Fitting a nanobody to a greasy patch ringed with positive charge

The target, a plasmid stabilization protein from Bacillota, posed a problem in two kinds of chemistry. Where a strand lay beside a helix, it offered a hydrophobic patch bordered by lysines and arginines. A binder had to cover the patch without burying those charges unpartnered.

The target sequence: MKMEYEIIFSPRARKDFKKIDRETKTKVKEALKGILAVPPKGDIKKLKGFQGRFRLRVGYWRILYSLDRKIGELIVLEILPRKDAYK

The starting nanobody: QVQLQESGGGLVQAGGSLRLSCAASGGTDSIFIMGWFRQAPGKEREFVAASNDITGSTYYADSVRGRFTISRDNAKNTVYLEMNSLKPEDTAVYYCAAADPNSRRVWRPGSYDFWGQGTQVTVSS

Computed backbone of the complex, before any changes:
């Protein structure tokens, strides 16, 4: 049996996901459905210097992930707040 | 904390049908997969069916494929198991299970973080 997609959260991403509020968790869940759509939906950019890695923006949060459509694997690496340019 | 409550079990004659329900409450925004396992007396808990909320995929054990249908109502955070053409060997306690984002190997009990108390299904010959 061929599975369409397998979704894996890294240990860091699991920790990150548990800390975000309920509303944001729901938005993240829906956004993950969007990046798997054909065509993909969402504010997506490929990360330079990292082969096969992407960033998806969800409000004030960024989801760092890798996606291999040929093997049907989505790995969520980190869920981070938006970085300020100055601090 | 996620809580799961099964309903719909009972006694039915062979060839009959039952519909099991499992309502999830608590932190259900973290649940990516819900499924059903069953355990007959003296046997190990075995996989029955699962549904992945994100991918839309459904999974079935070979012993139930074509007879059982899993479906999901995300608005109610409820998963259903429609069991048709029931056989005496389907007699077991049926457990609802749920998993957070790591949904690998849906047929393994260890992939699931939350479990219901179980509901008895008895199929008489």

Residues are numbered sequentially along each chain, with no antibody numbering scheme. All structures and binding effects described here came from computer prediction, with no laboratory measurement behind them. A script chose the replacements, and each trial was built on and compared with the best design so far, the baseline.

The first trial was F32L/N102W. Binder F32, in CDR1, lay against target F9, K29 and L32, while N102, in CDR3, touched target R14. The variant was predicted to engage the target about as strongly as the baseline did, and was not kept. Its pose was too uncertain to show what either new side chain did.

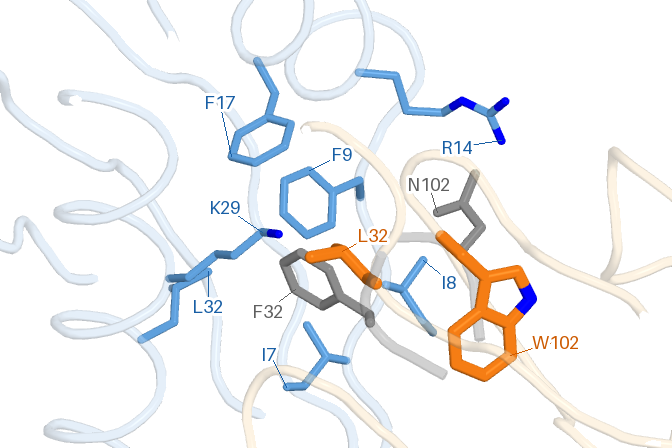
F32L/N102W near target F9, R14, K29 and L32, with old side chains in gray, new ones in orange and target residues in blue. In every panel, a dashed line is a polar contact in that particular model; a bond that most other predictions lack is treated as absent in the text.

Next came I54N/P101T. Binder I54, in CDR2, packed against target I7, K29, L32 and K33, and P101, in CDR3, against F9 and F17. Predicted affinity stood below the baseline's. No reliable pose emerged, but both replacements put polar groups on the hydrophobic patch, where shedding water was probably costly.

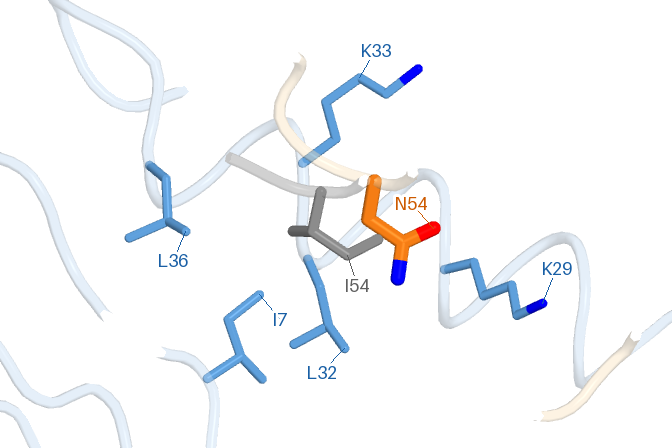
I54N with target I7, K29, L32, K33 and L36.

D29L/I31K changed CDR1, where D29 rested on target R22 and K25, and I31 made a backbone hydrogen bond to K29. The pair likely made a looser binder, according to the model, which could not place it firmly. Removing an acid and adding a lysine plausibly suited this positively charged helix poorly.

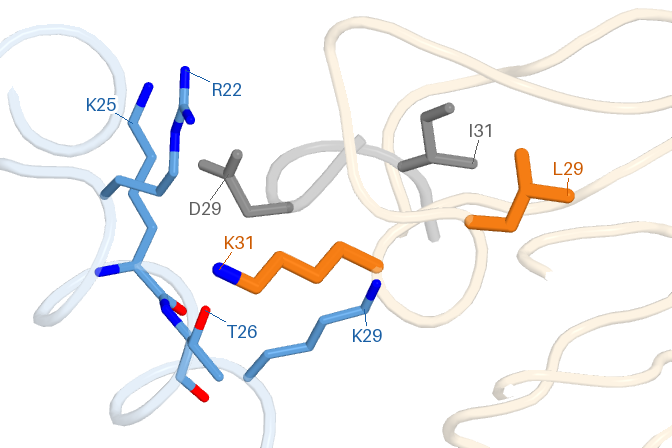
D29L/I31K beside target R22, K25, T26 and K29.

In D29E/S30Y/Y59S, the same aspartate was replaced along with S30, which grazed target F17 and K25, and Y59, a CDR2 residue with no steady contact. The variant was computed to engage the target less strongly than the baseline. Without a dependable pose, the loss could not be traced to any one replacement.

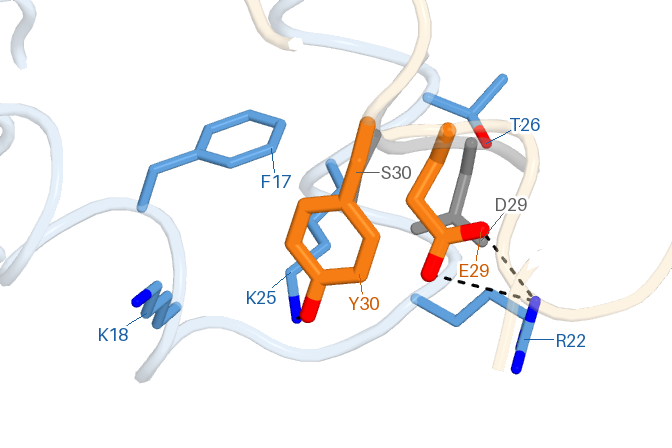
D29E/S30Y near target F17, K18, R22, K25 and T26.

S30Y/N102G paired that tyrosine with removal of the side chain that touched target R14. Predicted affinity rose above the baseline's, and this became the new baseline. Y30 spread across target F17, R22, K25 and T26, while G102 formed a backbone hydrogen bond to R14. Binder P101 also reached R14 and D29 gained a backbone hydrogen bond to K29, though F32 lost target L32. The ring probably covered surface that serine could not, and glycine may have let CDR3 settle closer.

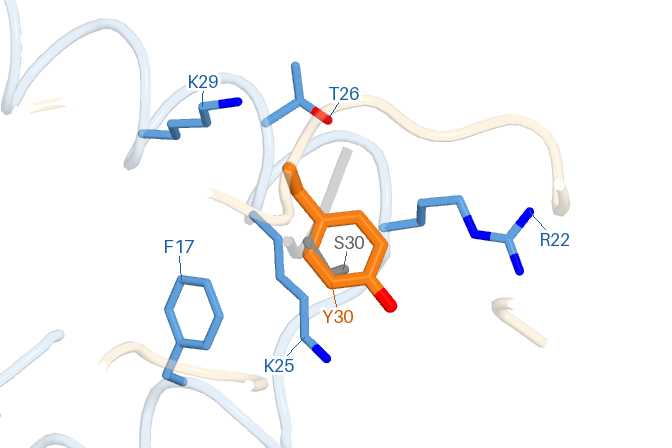
S30Y with target F17, R22, K25, T26 and K29.

G27E was then tried alone, at a CDR1 glycine that only brushed target R22. The prediction was for a looser binder. The glutamate found no steady partner and the pose shifted. Despite new CDR3 contacts, binder D29 and I31 lost their backbone hydrogen bonds to target K29, which may have been the greater cost.

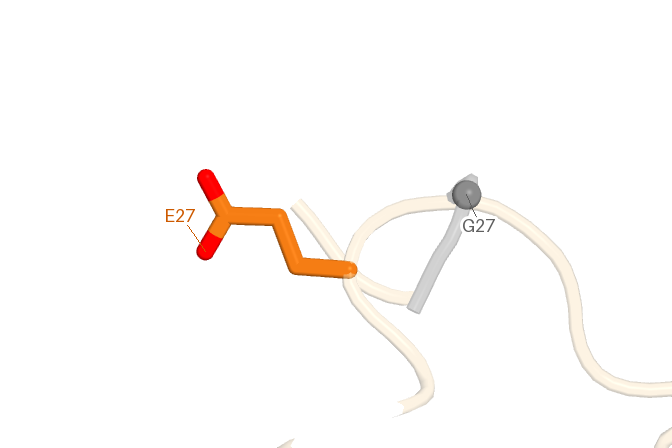
G27E, with no target residue close enough to be drawn.

G27P/I54V/S103L changed that glycine, the isoleucine on the hydrophobic patch, and a CDR3 serine that skimmed target R14. The variant was expected to engage the target less strongly than the baseline. P27 packed on R22, V54 kept the isoleucine's partners, and L103 added little. Binder F32 regained target L32, but P101 lost F17, a possible source of the decline.

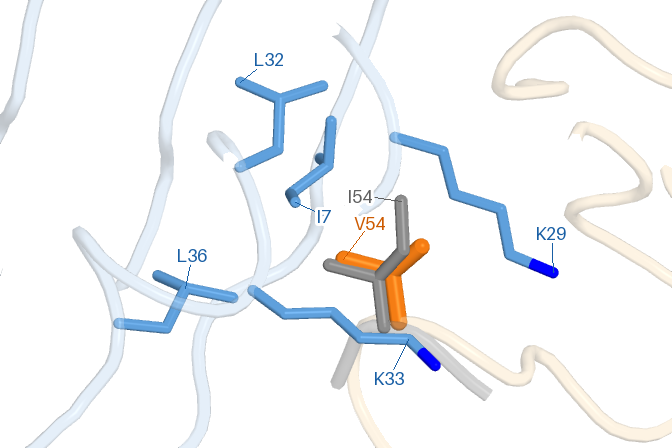
I54V with target I7, K29, L32, K33 and L36.

D29E followed on its own. The aspartate now touched target T26 and made a backbone hydrogen bond to K29. Modelled affinity stood above the baseline's, and the replacement was carried forward. E29 kept the hydrogen bond and lost T26, so the contacts did not explain the gain, although a longer acid might reach nearby positive charges more easily. With both E29 and Y30 now accepted, their earlier failure pointed to Y59S or to the asparagine then at 102.

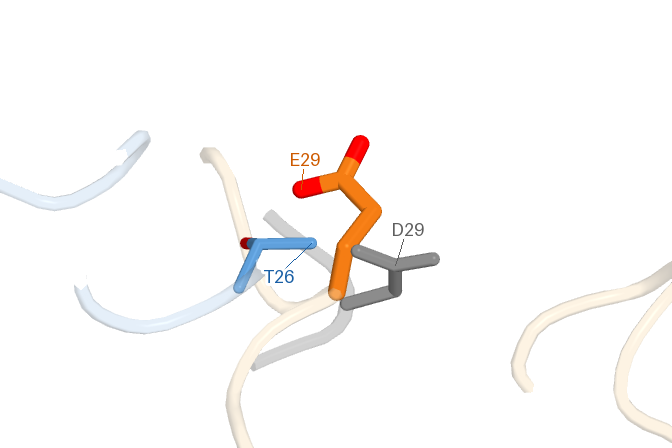
D29E next to target T26.

The next trial was G27E/T28P/R104H. Binder G27 was barely in contact with target R22, T28 had no steady partner, and R104, in CDR3, packed on I8. The model made this a far looser binder than the baseline. E27 formed a salt bridge with R22, but P28 found no partner and H104 only grazed E6 and I7. Binder D100 lost its bonds to target K18 and K25, and D53 its packing on K29. One new salt bridge apparently could not offset those losses.

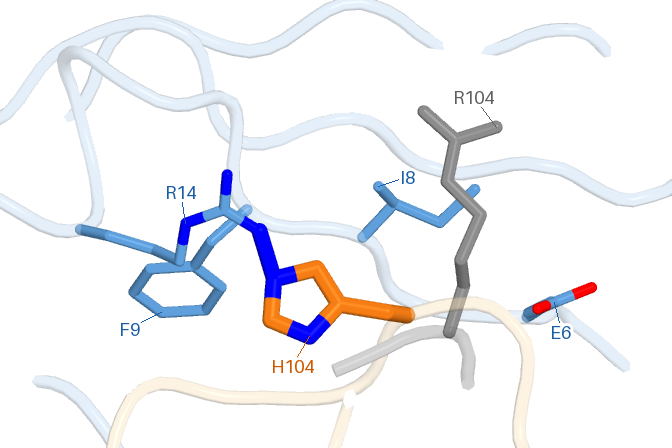
R104H near target E6, I8, F9 and R14.

F32D/P101L/G102Y altered the center of the interface. Binder F32 lay on target F9 and K29, P101 on F9, R14, F17 and K18, and G102 lightly on F9 and R14. The variant was predicted to engage the target far less strongly, and had no trustworthy pose. An acid facing F9, or two bulkier residues crowding CDR3, could have been responsible.

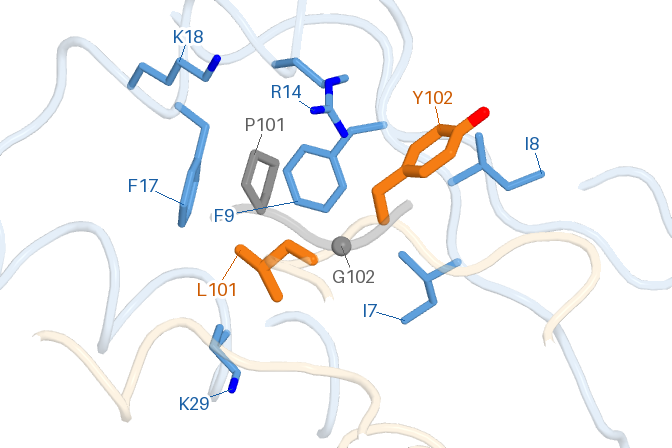
P101L/G102Y near target F9, R14, F17 and K18.

T55L/S57G/P101T combined another change to that proline with two in CDR2, where T55 packed on target Y5 and I7, and S57 brushed E4 and Y5. Computed affinity fell far below the baseline's. The pose was unresolved, leaving the cause open, though losing proline removed both a nonpolar ring and a restraint on the loop.

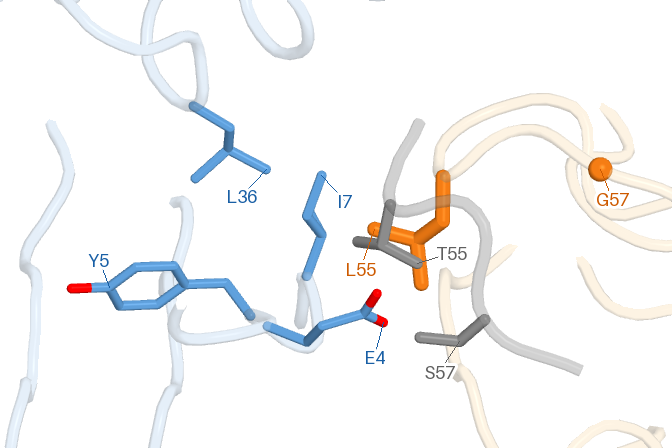
T55L/S57G with target E4, Y5, I7 and L36.

D53S replaced a single CDR2 aspartate, which formed salt bridges with target K29 and K33. It likely made a far looser binder, by prediction, and no convincing pose remained. Serine is uncharged and could replace neither bridge, suggesting that this acid anchored the binder to the helix.

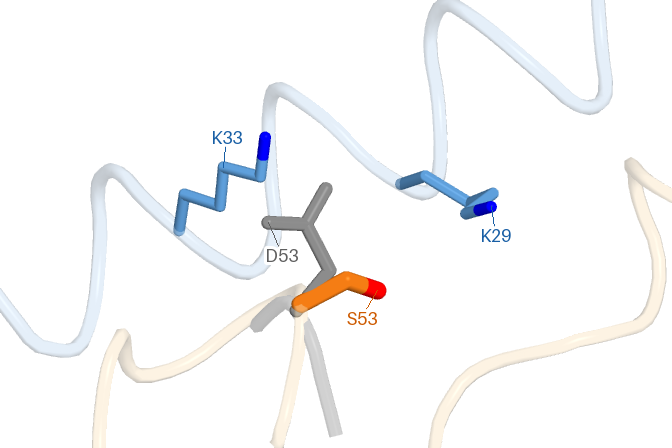
D53S with target K29 and K33.

P101I/G102A/R104S stayed within CDR3, changing the proline on the patch, the glycine near target F9 and R14, and the arginine on I8. The variant was modelled as engaging the target less strongly than the baseline. I101 kept F9, R14 and F17, and A102 packed on I7 and F9, while S104 left I8. Target K18 lost its contacts with binder positions 100, 101 and 113. Extra hydrophobic packing seemingly did not repay what was lost.

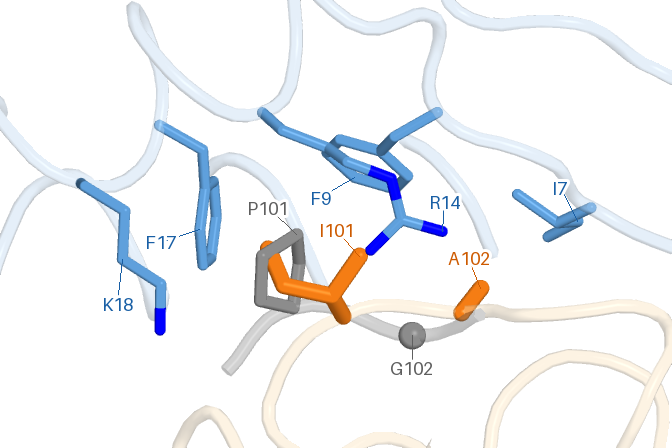
P101I/G102A with target I7, F9, R14, F17 and K18.

G27E returned alone, now with E29 in the baseline and the glycine still just touching target R22. Predicted affinity stood below the baseline's. Again E27 had no steady partner and the pose moved. Binder E29 gained packing on R22 and K25 as Y30 lost it, and gave up its hydrogen bond to K29. The glutamate at 27 appeared to disturb CDR1 without adding a contact of its own.

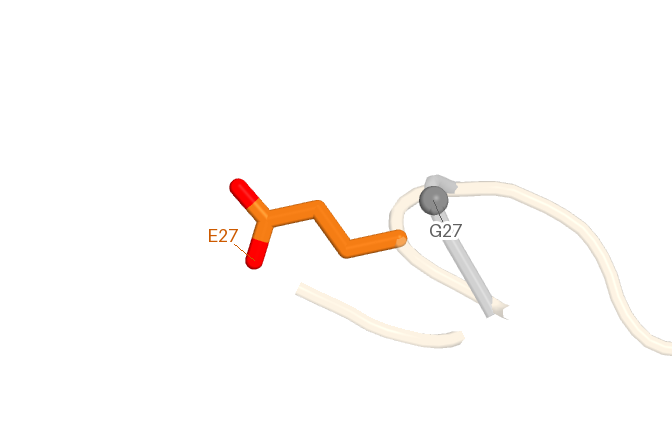
G27E, shown without target residues because none lay near enough.

G27E/F32L/D100G added two replacements to that one. Binder F32 packed on target F9 and K29, while D100, in CDR3, made a backbone hydrogen bond to K18 and a salt bridge with K25. The model suggested a tighter binder, which became the baseline. In a shifted pose, E27 packed on R22, E29 on R22 and K25, and binder L32 on F9, F17 and K29. G100 had no steady contact, Y30 left R22, and CDR2 lost some packing. Removing D100 perhaps freed the helix's charges for the CDR1 glutamates, but no variant tested that alone.

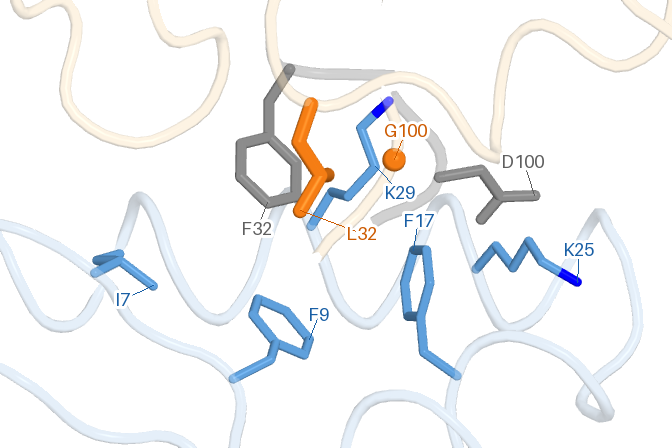
F32L/D100G with target I7, F9, F17, K25 and K29.

E29Y/I54V/G102L touched all three loops. Binder E29 had a salt bridge with target R22, packing on K25 and a backbone hydrogen bond to K29. I54 lay on target I7, L32 and K33, and G102 grazed R14. The variant was predicted to engage the target far less strongly than the baseline, and could not be placed with confidence. Losing the acid was one plausible cause, and added bulk at 102 another.

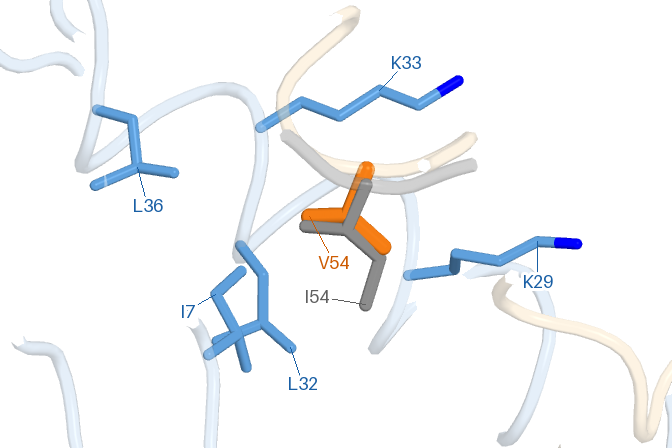
I54V beside target I7, K29, L32, K33 and L36.

Y30R/S57D replaced the tyrosine on target F17 and K25 and a serine that barely reached Y5. Expected affinity stood far below the baseline's. The pose was uncertain, but both changes may have brought like charges together, R30 near target K25 and D57 near E4.

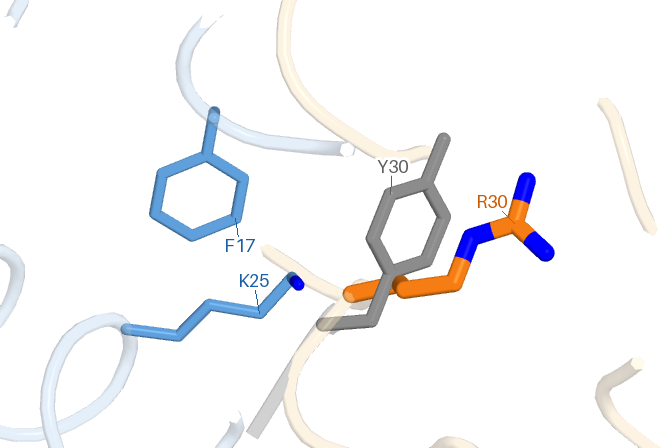
Y30R with target F17 and K25.

In T28P/R104H/R108L, binder T28 had brushed target K29, R104 had packed on I8 and formed a salt bridge with E73, and R108, in CDR3, had no steady contact. The combination likely made a tighter binder, as modelled, and was kept. P28 lightly touched R22 and K29, H104 held I8 without the salt bridge, L108 stayed unpartnered, and T55 regained target Y5. These small changes did not explain the gain. Shedding two arginines may have eased repulsion from this basic site, though T28P and R104H had also appeared in a much poorer variant on an earlier baseline.

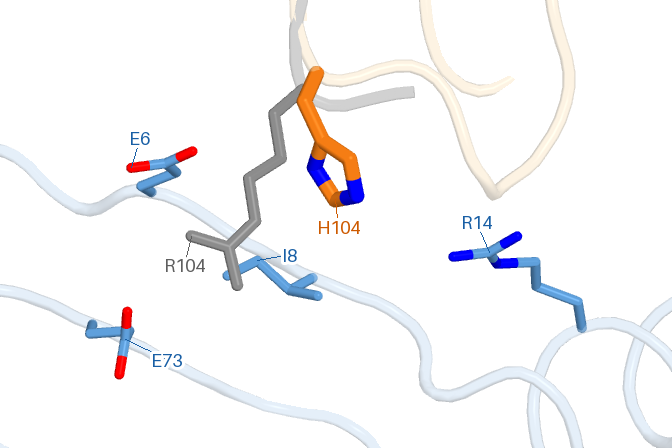
R104H with target E6, I8, R14 and E73.

That design was the best overall, predicted to bind far better than the start and with a confidently modelled interface. It carried G27E/T28P/D29E/S30Y/F32L/D100G/N102G/R104H/R108L.

The final sequence: QVQLQESGGGLVQAGGSLRLSCAASGEPEYILIMGWFRQAPGKEREFVAASNDITGSTYYADSVRGRFTISRDNAKNTVYLEMNSLKPEDTAVYYCAAAGPGSHRVWLPGSYDFWGQGTQVTVSS

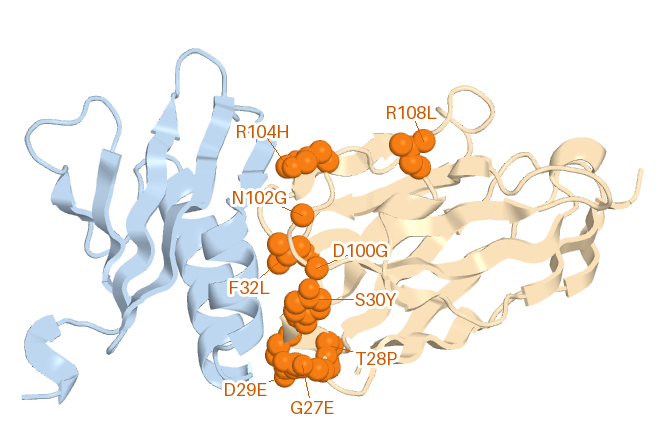
The final complex, with the target in pale blue, the binder in pale orange and the changed side chains as orange spheres.

The predictions favored acids along the target's basic helix. The clearest cases, each tested alone, were binder D53, bridging target K29 and K33, and glutamate over aspartate at 29, which ended up paired with R22. Binder E27 finally bridged to K25, but was favored only in combination. The CDR1 backbone added hydrogen bonds to R22 and K29.

On the hydrophobic patch, the favored design used an aromatic Y30 against target F17 and the stems of K18 and K25, and nonpolar binder residues L32, I54 and P101 over target I7, F9, F17 and L32. Binder T55 and H104 covered Y5 and I8 at the edge, and glycine kept position 102 small. The predictions argued against losing the acids at 29 or 53, adding positive charge to CDR1, putting polar groups on the patch, or replacing I54 or P101, though most of those warnings came from trials with several replacements at once.